# Designing a minibinder for a glyoxalase-family protein

How can a small helical protein grip a surface that mixes greasy side chains with charges and exposed backbone? The site considered here offers valines, isoleucine and threonines on its strands, alongside lysines, arginine and loops rich in polar groups. A binder has to cover the nonpolar parts while finding partners for any polar groups it takes away from water.

The target is a glyoxalase/bleomycin resistance protein/dioxygenase superfamily protein from Bacteroidota, possibly a single domain of it. All structures and outcomes described here are computed, and none comes from an experiment.

Target sequence: MLQLNHLSLSVPDVAATKAVFEEFFGFTCKTIKGDNVIAVLRGEGNQCVVLTTQKQTEAYPKDFHFGFIVKTQSEVDDTYQKLAQAGFAGEAPRKIRDSYGFYFHIPGNILTEVSCPL

Starting minibinder, 93 residues: FDYKKAAKAILKSENRIAALREFQIDHIIHPDDGERPSALDAITMVKIFRKRGLHEEAKLLADLLLAYVEAFGSYQDEEGAYDEEDIERLLNQ

Predicted structure:
């Protein structure tokens, strides 16, 4: 069975983006080498996020995004509060179609979503 | 790709660590066509740095090659695909 479990992102500050994945999304950086030019982040299961230092300042398209699905509205609210306290606040969580969630930007100005099913 | 020219440029830089970082980004992580070193070229650069006593630079480049393989599965060139074991073997010869 094929699973989408690998994402590679080019960002201006690998260390800053890595910290967000580690602190808020449960990833662990196994790459202790590479001097933050590249970082390999491992999440639950075989989930993998690779961060590389961008060569140029070209942004992703504005609609590009990825998201994390959590189980409950309380988890969405808790995640929002933690991100807001760290300075990553976007609009507060709300109902969006069949989900409850919010959007924010991680370092690198990349749109990210945290939501739960309703 | 011309590893001798690349190594000389780094050796001559006023800030060799910054020059190495730019090299890593521009030639290994995000190379333009024809600007990417082969695995053997990159390892030769590591060995040039070791021979010149530039041990921090040698370690940073060697570590990036290993991080690249961890990230992408292998370092690929015209000779084939080099996995972690291949890179470690070549670095220790």
């Amino acid at each position: 069975m094929l699973q989408l479990n690998h994402l590679s992102l080019s960002v201006p500050d690998v260390a800053a983006t890595k910290a967000v994945f580690e602190e808020f999304f449960g990833f662990t950086c196994k790459t202790i080498k590479g001097d933050n030019v590249i970082a390999v982040l491992r999440g639950e299961g075989n989930q993998c996020v690779v961060l590389t230092t961008q060569k140029q300042t070209e942004a992703y398209p504005k609609d590009f995004h990825f998201g994390f699905i959590v189980k409950t509205q309380s988890e969405v609210d808790d995640t929002y509060q933690k991100l807001a306290q760290a300075g990553f606040a976007g609009e507060a969580p709300r109902k969006i179609r069949d989900s409850y969630g919010f959007y924010f930007h991680i370092p690198g100005n990349i749109l990210t979503e945290v939501s739960c099913p309703l | 790709f011309d590893y001798k020219k690349a190594a000389k440029a780094i050796l001559k830089s006023e800030n060799r660590i910054a020059a190495l970082r730019e090299f890593q980004i521009d030639h290994i992580i995000h190379p333009d066509d024809g600007e990417r070193p082969s695995a053997l070229d990159a390892i030769t650069m590591v060995k040039i740095f070791r021979k010149r006593g530039l041990h921090e630079e040698a370690k940073l480049l060697a570590d990036l090659l290993l991080a690249y393989v961890e990230a992408f599965g292998s370092y690929q060139d015209e000779e084939g695909a080099y996995d972690e074991e291949d890179i470690e073997r070549l670095l220790n010869q």

The binder faces the site with helix 2, the loop after it, and helix 4. Each step is made on the running best, initially the starting design, and compared with it. Residues belong to the binder unless identified as the target's.

Step 1. What does I25M+D32E do? Prediction: It comes out behind. Ile25 in helix 2 originally rests against the target's Thr53 and Lys55, and loop residue Asp32 forms a salt bridge with that lysine. The variant has no reliable bound pose. Both replacements are longer and more flexible, which may loosen the fit.

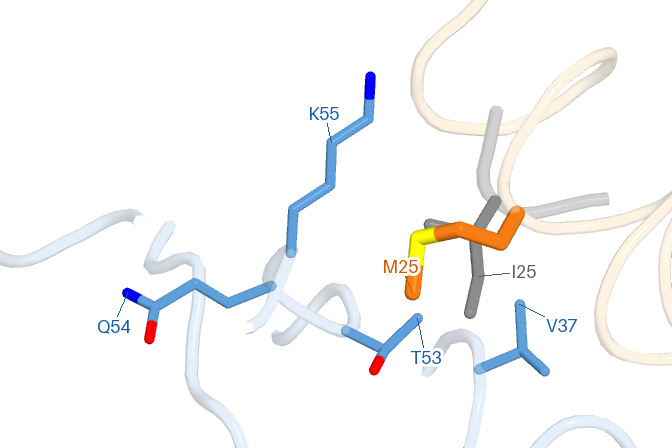
I25M near the target's Val37, Thr53, Gln54 and Lys55, with the old side chain gray, the new one orange and target residues blue, as in all close-ups. Dashes in these pictures mark polar contacts in a single prediction; the description keeps to bonds found in a majority of the models.

Step 2. How does I25Q+E70L fare? Prediction: The pair strongly destabilizes the complex, and its placement becomes uncertain. A polar amide replaces Ile25's packing surface, while helix 4 loses the charge of Glu70, which lay against the target's Val40. Either change could be responsible.

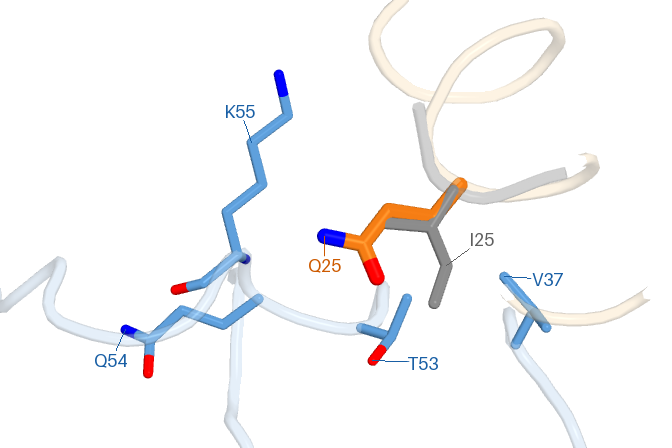
I25Q beside the target's Val37, Thr53, Gln54 and Lys55.

Step 3. What follows from L60E+L66Y in helix 4? Prediction: The variant falls behind. Leu60 lay against the target's Asp35, whereas Glu60 hydrogen-bonds to the backbone of the target's Gly34. Tyr66 loses Leu66's contact with the target's Lys33, although Asp63 gains a salt bridge to it and Ala67 now touches it. Placing a carboxylate near the target's acidic Asp35 may cost more than these gains return.

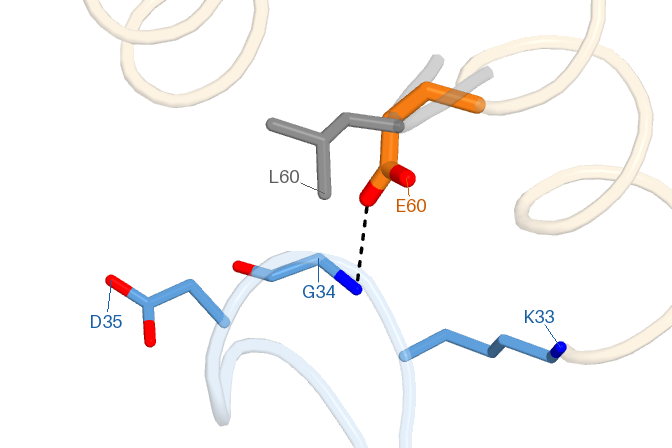
L60E with the target's Lys33, Gly34 and Asp35.

Step 4. What about R21K+Y68H? Prediction: It comes out about level, and the running best is unchanged. In helix 2, Arg21 forms a salt bridge with the target's Asp35 and leans on the target's Val37. Lys21 keeps the valine contact and hydrogen-bonds to the aspartate's backbone, so another long, positive side chain appears acceptable. Position 68 in helix 4 only grazes the target's Ile38 either way.

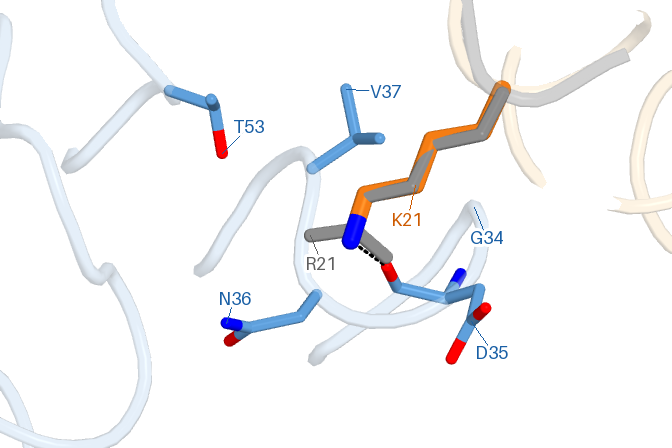
R21K next to the target's Gly34, Asp35, Asn36 and Val37.

Step 5. What is the effect of E14K? Prediction: It comes out ahead and becomes the running best. Neither side chain at this loop position holds a steady contact with the target. Elsewhere, Ile25, Leu60 and Ala67 gain contacts with the target's Val37, Gly34 and Lys33, respectively, while Arg21's salt bridge and Leu66's contact disappear. The charge reversal presumably acts indirectly, in a way the contacts leave unexplained.

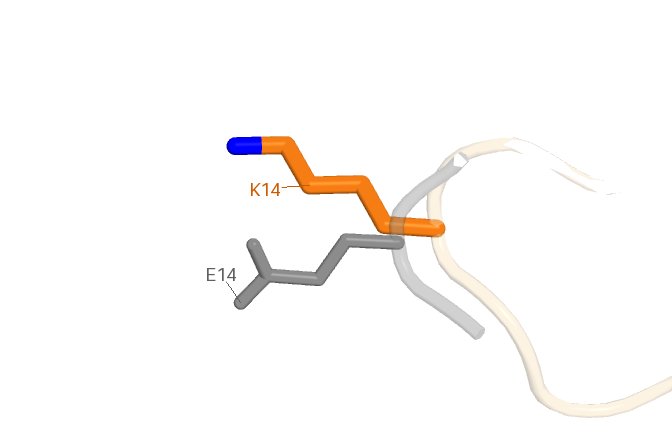
E14K, with no target residue close enough to draw.

Step 6. How does the design respond to I25P+H30L? Prediction: It drops far behind, with no dependable pose. Loop residue His30 had hydrogen-bonded to the target's Thr52 and the backbone of the target's Thr53, which a leucine side chain cannot do. Proline may also distort helix 2 just where Ile25 met the target.

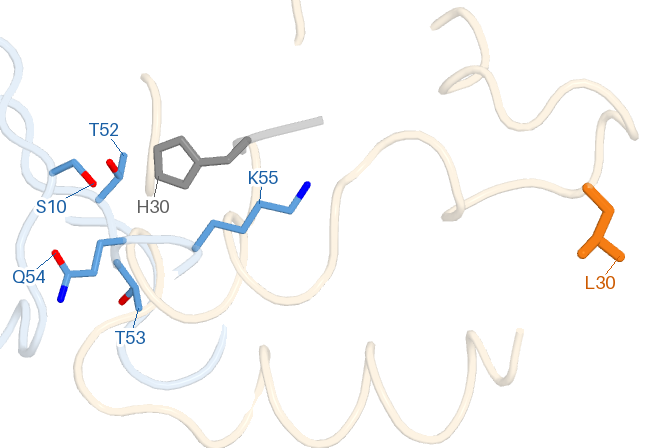
H30L, overlaid on the earlier design's pose, with the target's Ser10, Thr52, Thr53, Gln54 and Lys55.

Step 7. Where does R21E+F72I lead? Prediction: The complex is greatly destabilized, and no clear binding arrangement emerges. Arg21 had hydrogen-bonded to the backbone of the target's Asp35, and glutamate would bring a like charge toward that residue. In helix 4, isoleucine also removes the Phe72 ring that lay on the target's Val50.

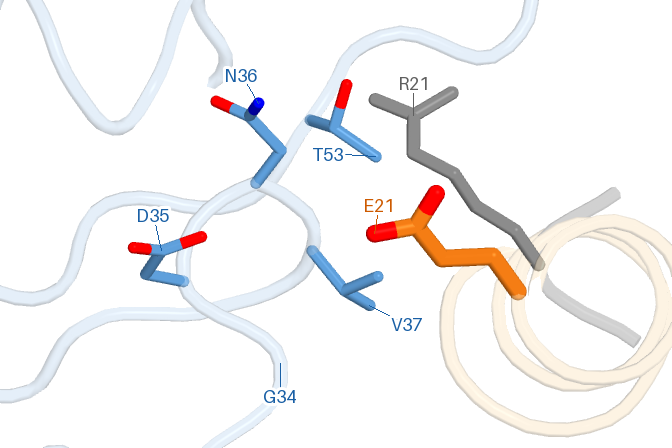
R21E near the target's Gly34, Asp35, Asn36 and Val37.

Step 8. Does D33E make a difference? Prediction: This substitution comes out behind. The loop position has no lasting target contact before or after, yet Ile25 loses the target's Val37 and Leu60 loses the target's Gly34. The extra methylene may shift the loop and the binder's seating, but no direct contact accounts for the result.

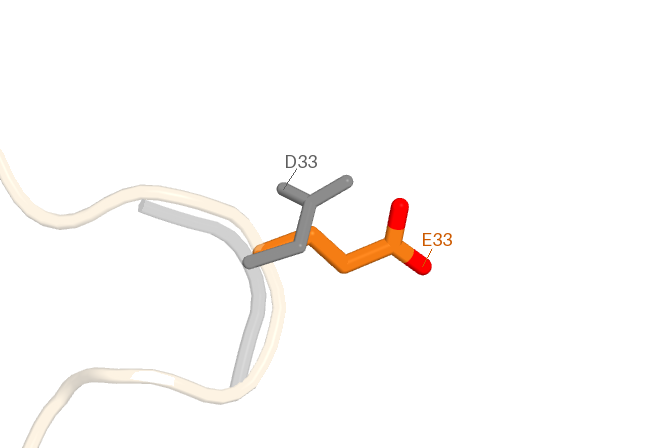
D33E, with no target residue within drawing range.

Step 9. What happens with R21L+A71L? Prediction: The variant lands far behind and cannot be placed with confidence. Leucine cannot supply Arg21's side-chain hydrogen bond to the target loop. Ala71 in helix 4 already touches the target's Val50, so a larger residue may not fit.

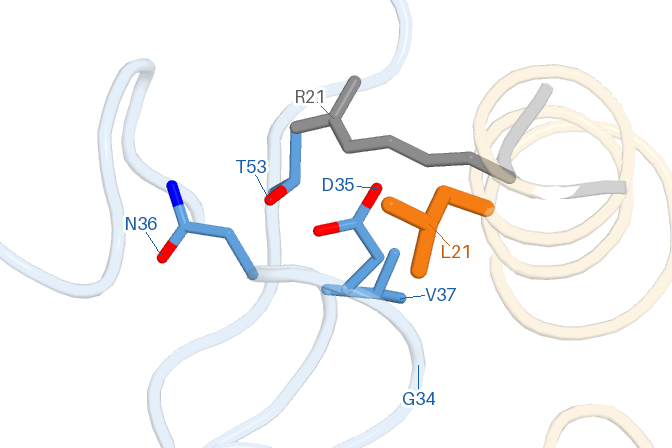
R21L, overlaid on the earlier design's pose, with the target's Gly34, Asp35, Asn36 and Val37.

Step 10. How does D32F+E70D compare? Prediction: It substantially destabilizes the complex. Phe32 lies against the target's Lys55 but cannot form Asp32's salt bridge. Asp70 keeps both of Glu70's current contacts, packing against the target's Val40 and pairing with the target's Arg42. The lost charge at position 32 is the likelier cause, though the step does not isolate it.

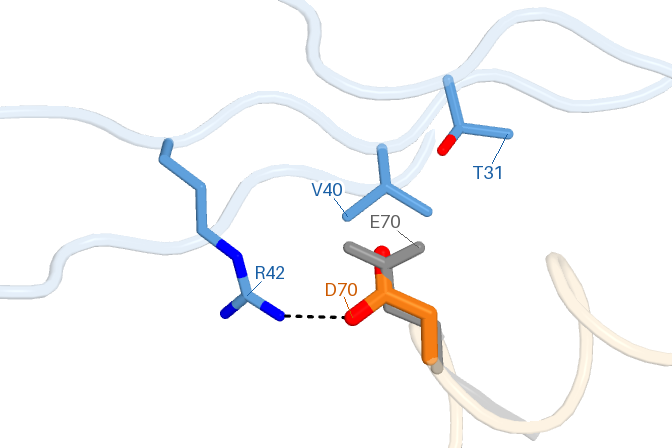
E70D with the target's Thr31, Val40 and Arg42.

Step 11. What comes of R21L+D26L in helix 2? Prediction: The pair comes out far behind. Leu21 gives up Arg21's hydrogen bond and merely brushes the target's Val37. Leu26 touches the target's Lys55 as Asp26 did, but without a complementary charge. Ile25, Leu60 and Ala67 each lose a contact too, suggesting that hydrocarbon is a poor substitute for these polar groups.

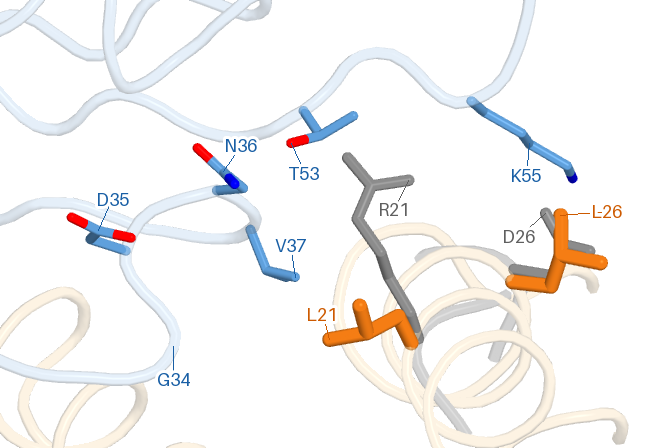
R21L+D26L with the target's Gly34, Asp35, Val37, Thr53 and Lys55.

Step 12. And R21A+H30Y? Prediction: A large destabilization results. Tyr30 preserves His30's hydrogen bonds and adds another to the target's Ser10. Ala21, however, cannot reach the target backbone as arginine did, and Asp26, Ala67 and Phe72 lose contacts. Shortening position 21 plausibly outweighs the new bond, although the bulkier tyrosine may contribute.

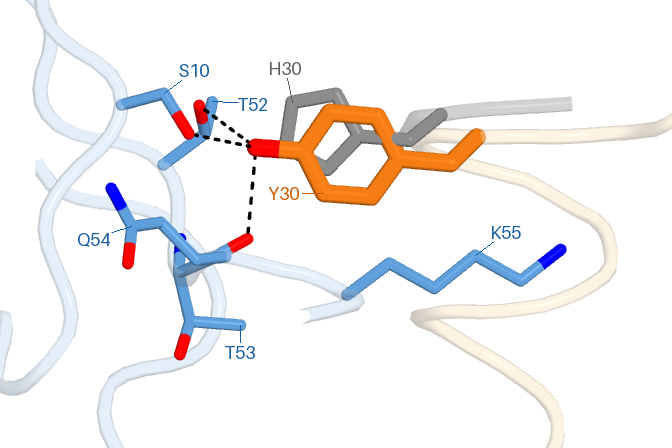
H30Y among the target's Ser10, Thr52, Thr53, Gln54 and Lys55.

Step 13. What does I25L+A71I bring? Prediction: It trails by a wide margin, without a trustworthy pose. Ile25 had fitted against the target's Val37, Thr53 and Lys55, and Ala71 against the target's Val50. Both positions remain nonpolar, so the altered branching at 25 or the added bulk at 71 is the likely problem.

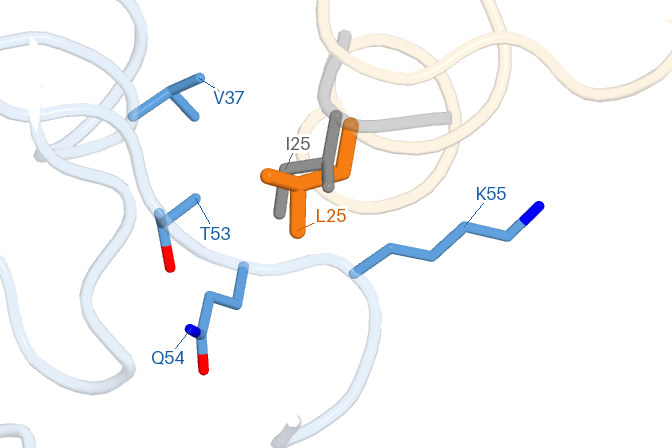
I25L beside the target's Val37, Thr53, Gln54 and Lys55.

Step 14. How does Q24M+L60F turn out? Prediction: The pair stabilizes the complex and is carried forward with E14K. Met24 in helix 2, like the glutamine before it, hardly meets the target. Phe60 takes over Leu60's place on the target's Gly34, where the absence of a side chain may suit a flat ring. Arg21 regains its salt bridge and adds a hydrogen bond to that glycine's backbone, while Glu70 loses its salt bridge. Neither substitution can take sole credit.

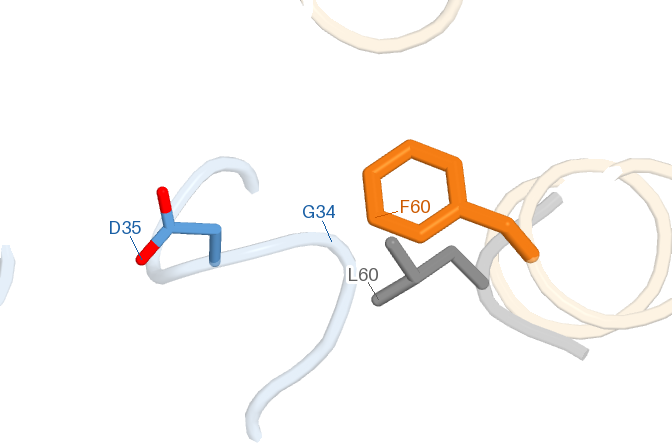
L60F against the target's Gly34 and Asp35.

Step 15. What is the result of L64N? Prediction: It comes out far behind. Leu64 in helix 4 covers the target's Lys33, Gly34 and Val37, whereas asparagine reaches only the valine. Arg21's bond to the target's Gly34 also goes, as do contacts from Ile25 and Asp26. This single substitution suggests that the interface depends on nonpolar bulk here.

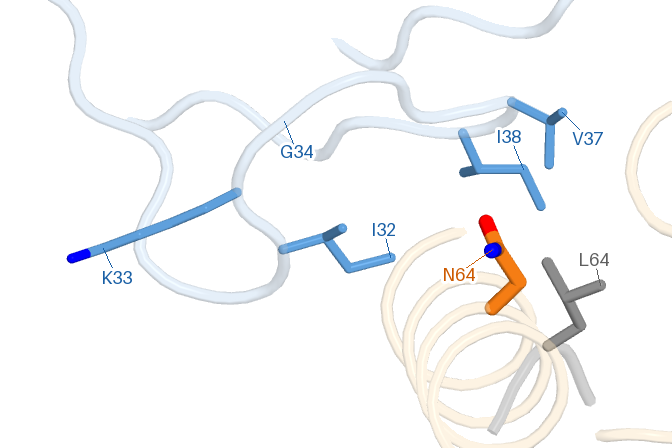
L64N with the target's Ile32, Lys33, Gly34, Val37 and Ile38.

Step 16. What does D32Q+L64D change? Prediction: The complex is markedly destabilized. Neutral Gln32 loses the salt bridge and scarcely reaches the target's Lys55. Asp64 trades leucine's packing for contact and a hydrogen bond with the target's Asn36. Glu70 recovers its salt bridge, but Arg21 loses its own. The new polar bonds apparently fall short of replacing what is lost.

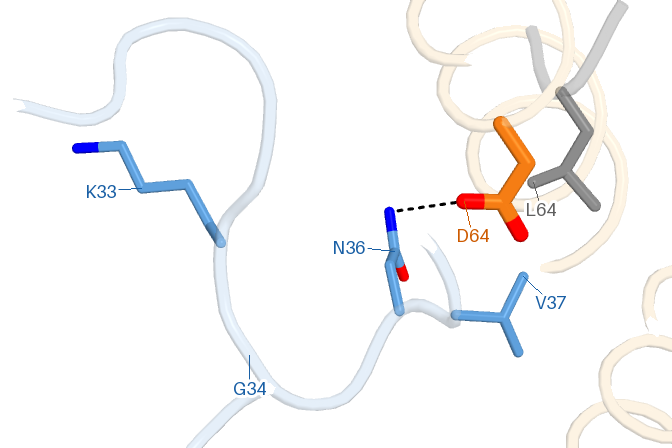
L64D near the target's Lys33, Gly34, Asn36 and Val37.

Step 17. How does E22Q+P37V perform? Prediction: It moves ahead and is kept as the running best. Neither position 22 in helix 2 nor the binder's loop position 37 steadily touches the target, before or after. His30 regains a hydrogen bond to the target's Thr52, and Ile29 shifts from the target's Ile38 to the target's Val37. However, Leu64 loses some packing, and Lys59 approaches the like charge of the target's Lys33. These mixed changes offer no clear explanation.

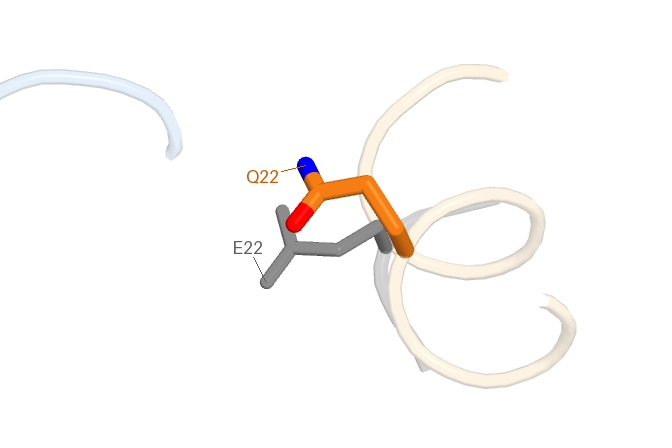
E22Q, with no target residue near enough to show.

Step 18. What happens under R21Y+A71Y? Prediction: The design falls far behind, and its pose is unresolved. Tyrosine replaces the arginine that hydrogen-bonded to the backbone of the target's Gly34 and Asp35. The other ring occupies Ala71's position against the target's Val50, where it may crowd the interface.

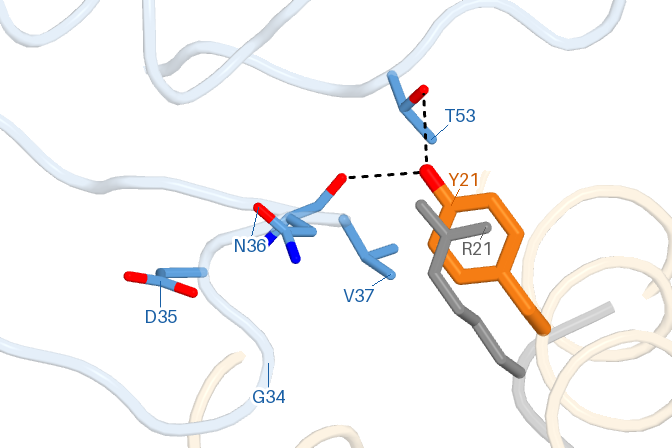
R21Y beside the target's Gly34, Asp35, Asn36 and Val37.

The best design overall is that of step 17, carrying E14K+E22Q+Q24M+P37V+L60F. It comes out far ahead of the start in the prediction, with a confidently modelled interface.

Final sequence: FDYKKAAKAILKSKNRIAALRQFMIDHIIHPDDGERVSALDAITMVKIFRKRGLHEEAKFLADLLLAYVEAFGSYQDEEGAYDEEDIERLLNQ

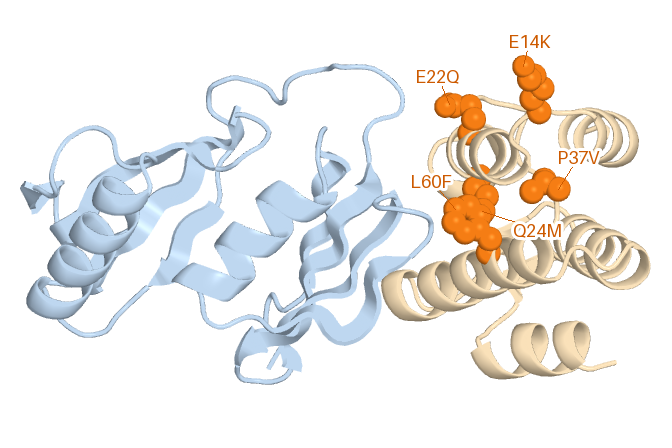
The whole final complex, with the target pale blue, the binder pale orange and side chains that differ from the start as orange spheres.

What does this target want from a binder? The predictions favor a closely fitted nonpolar center. Leu64 covers the target's Val37 and Ile38, Ile25 and Ile29 also meet that valine, and Ala71 and Phe72 rest on the target's Val50. Phenylalanine at 60 appears to suit the target's Gly34 and Asp35.

Around that center, they favor a long, positive side chain at 21 that donates hydrogen bonds to the target's loop. His30 bonds to the target's Thr52 and nearby backbone, Asp32 pairs with the target's Lys55, and Asp63 pairs with the target's Lys33. Lys14, Gln22 and the binder's Val37 are worth retaining despite making no steady target contact.

The clearest thing to avoid is a small polar residue at 64. Designs also fall behind in the predictions when they lose the positive charge at 21, replace Ile25 or Asp32, or enlarge Ala71, though those substitutions always come paired with another. Throughout, the predictions favor keeping the existing fit and charge pairs over trading them for an extra hydrogen bond.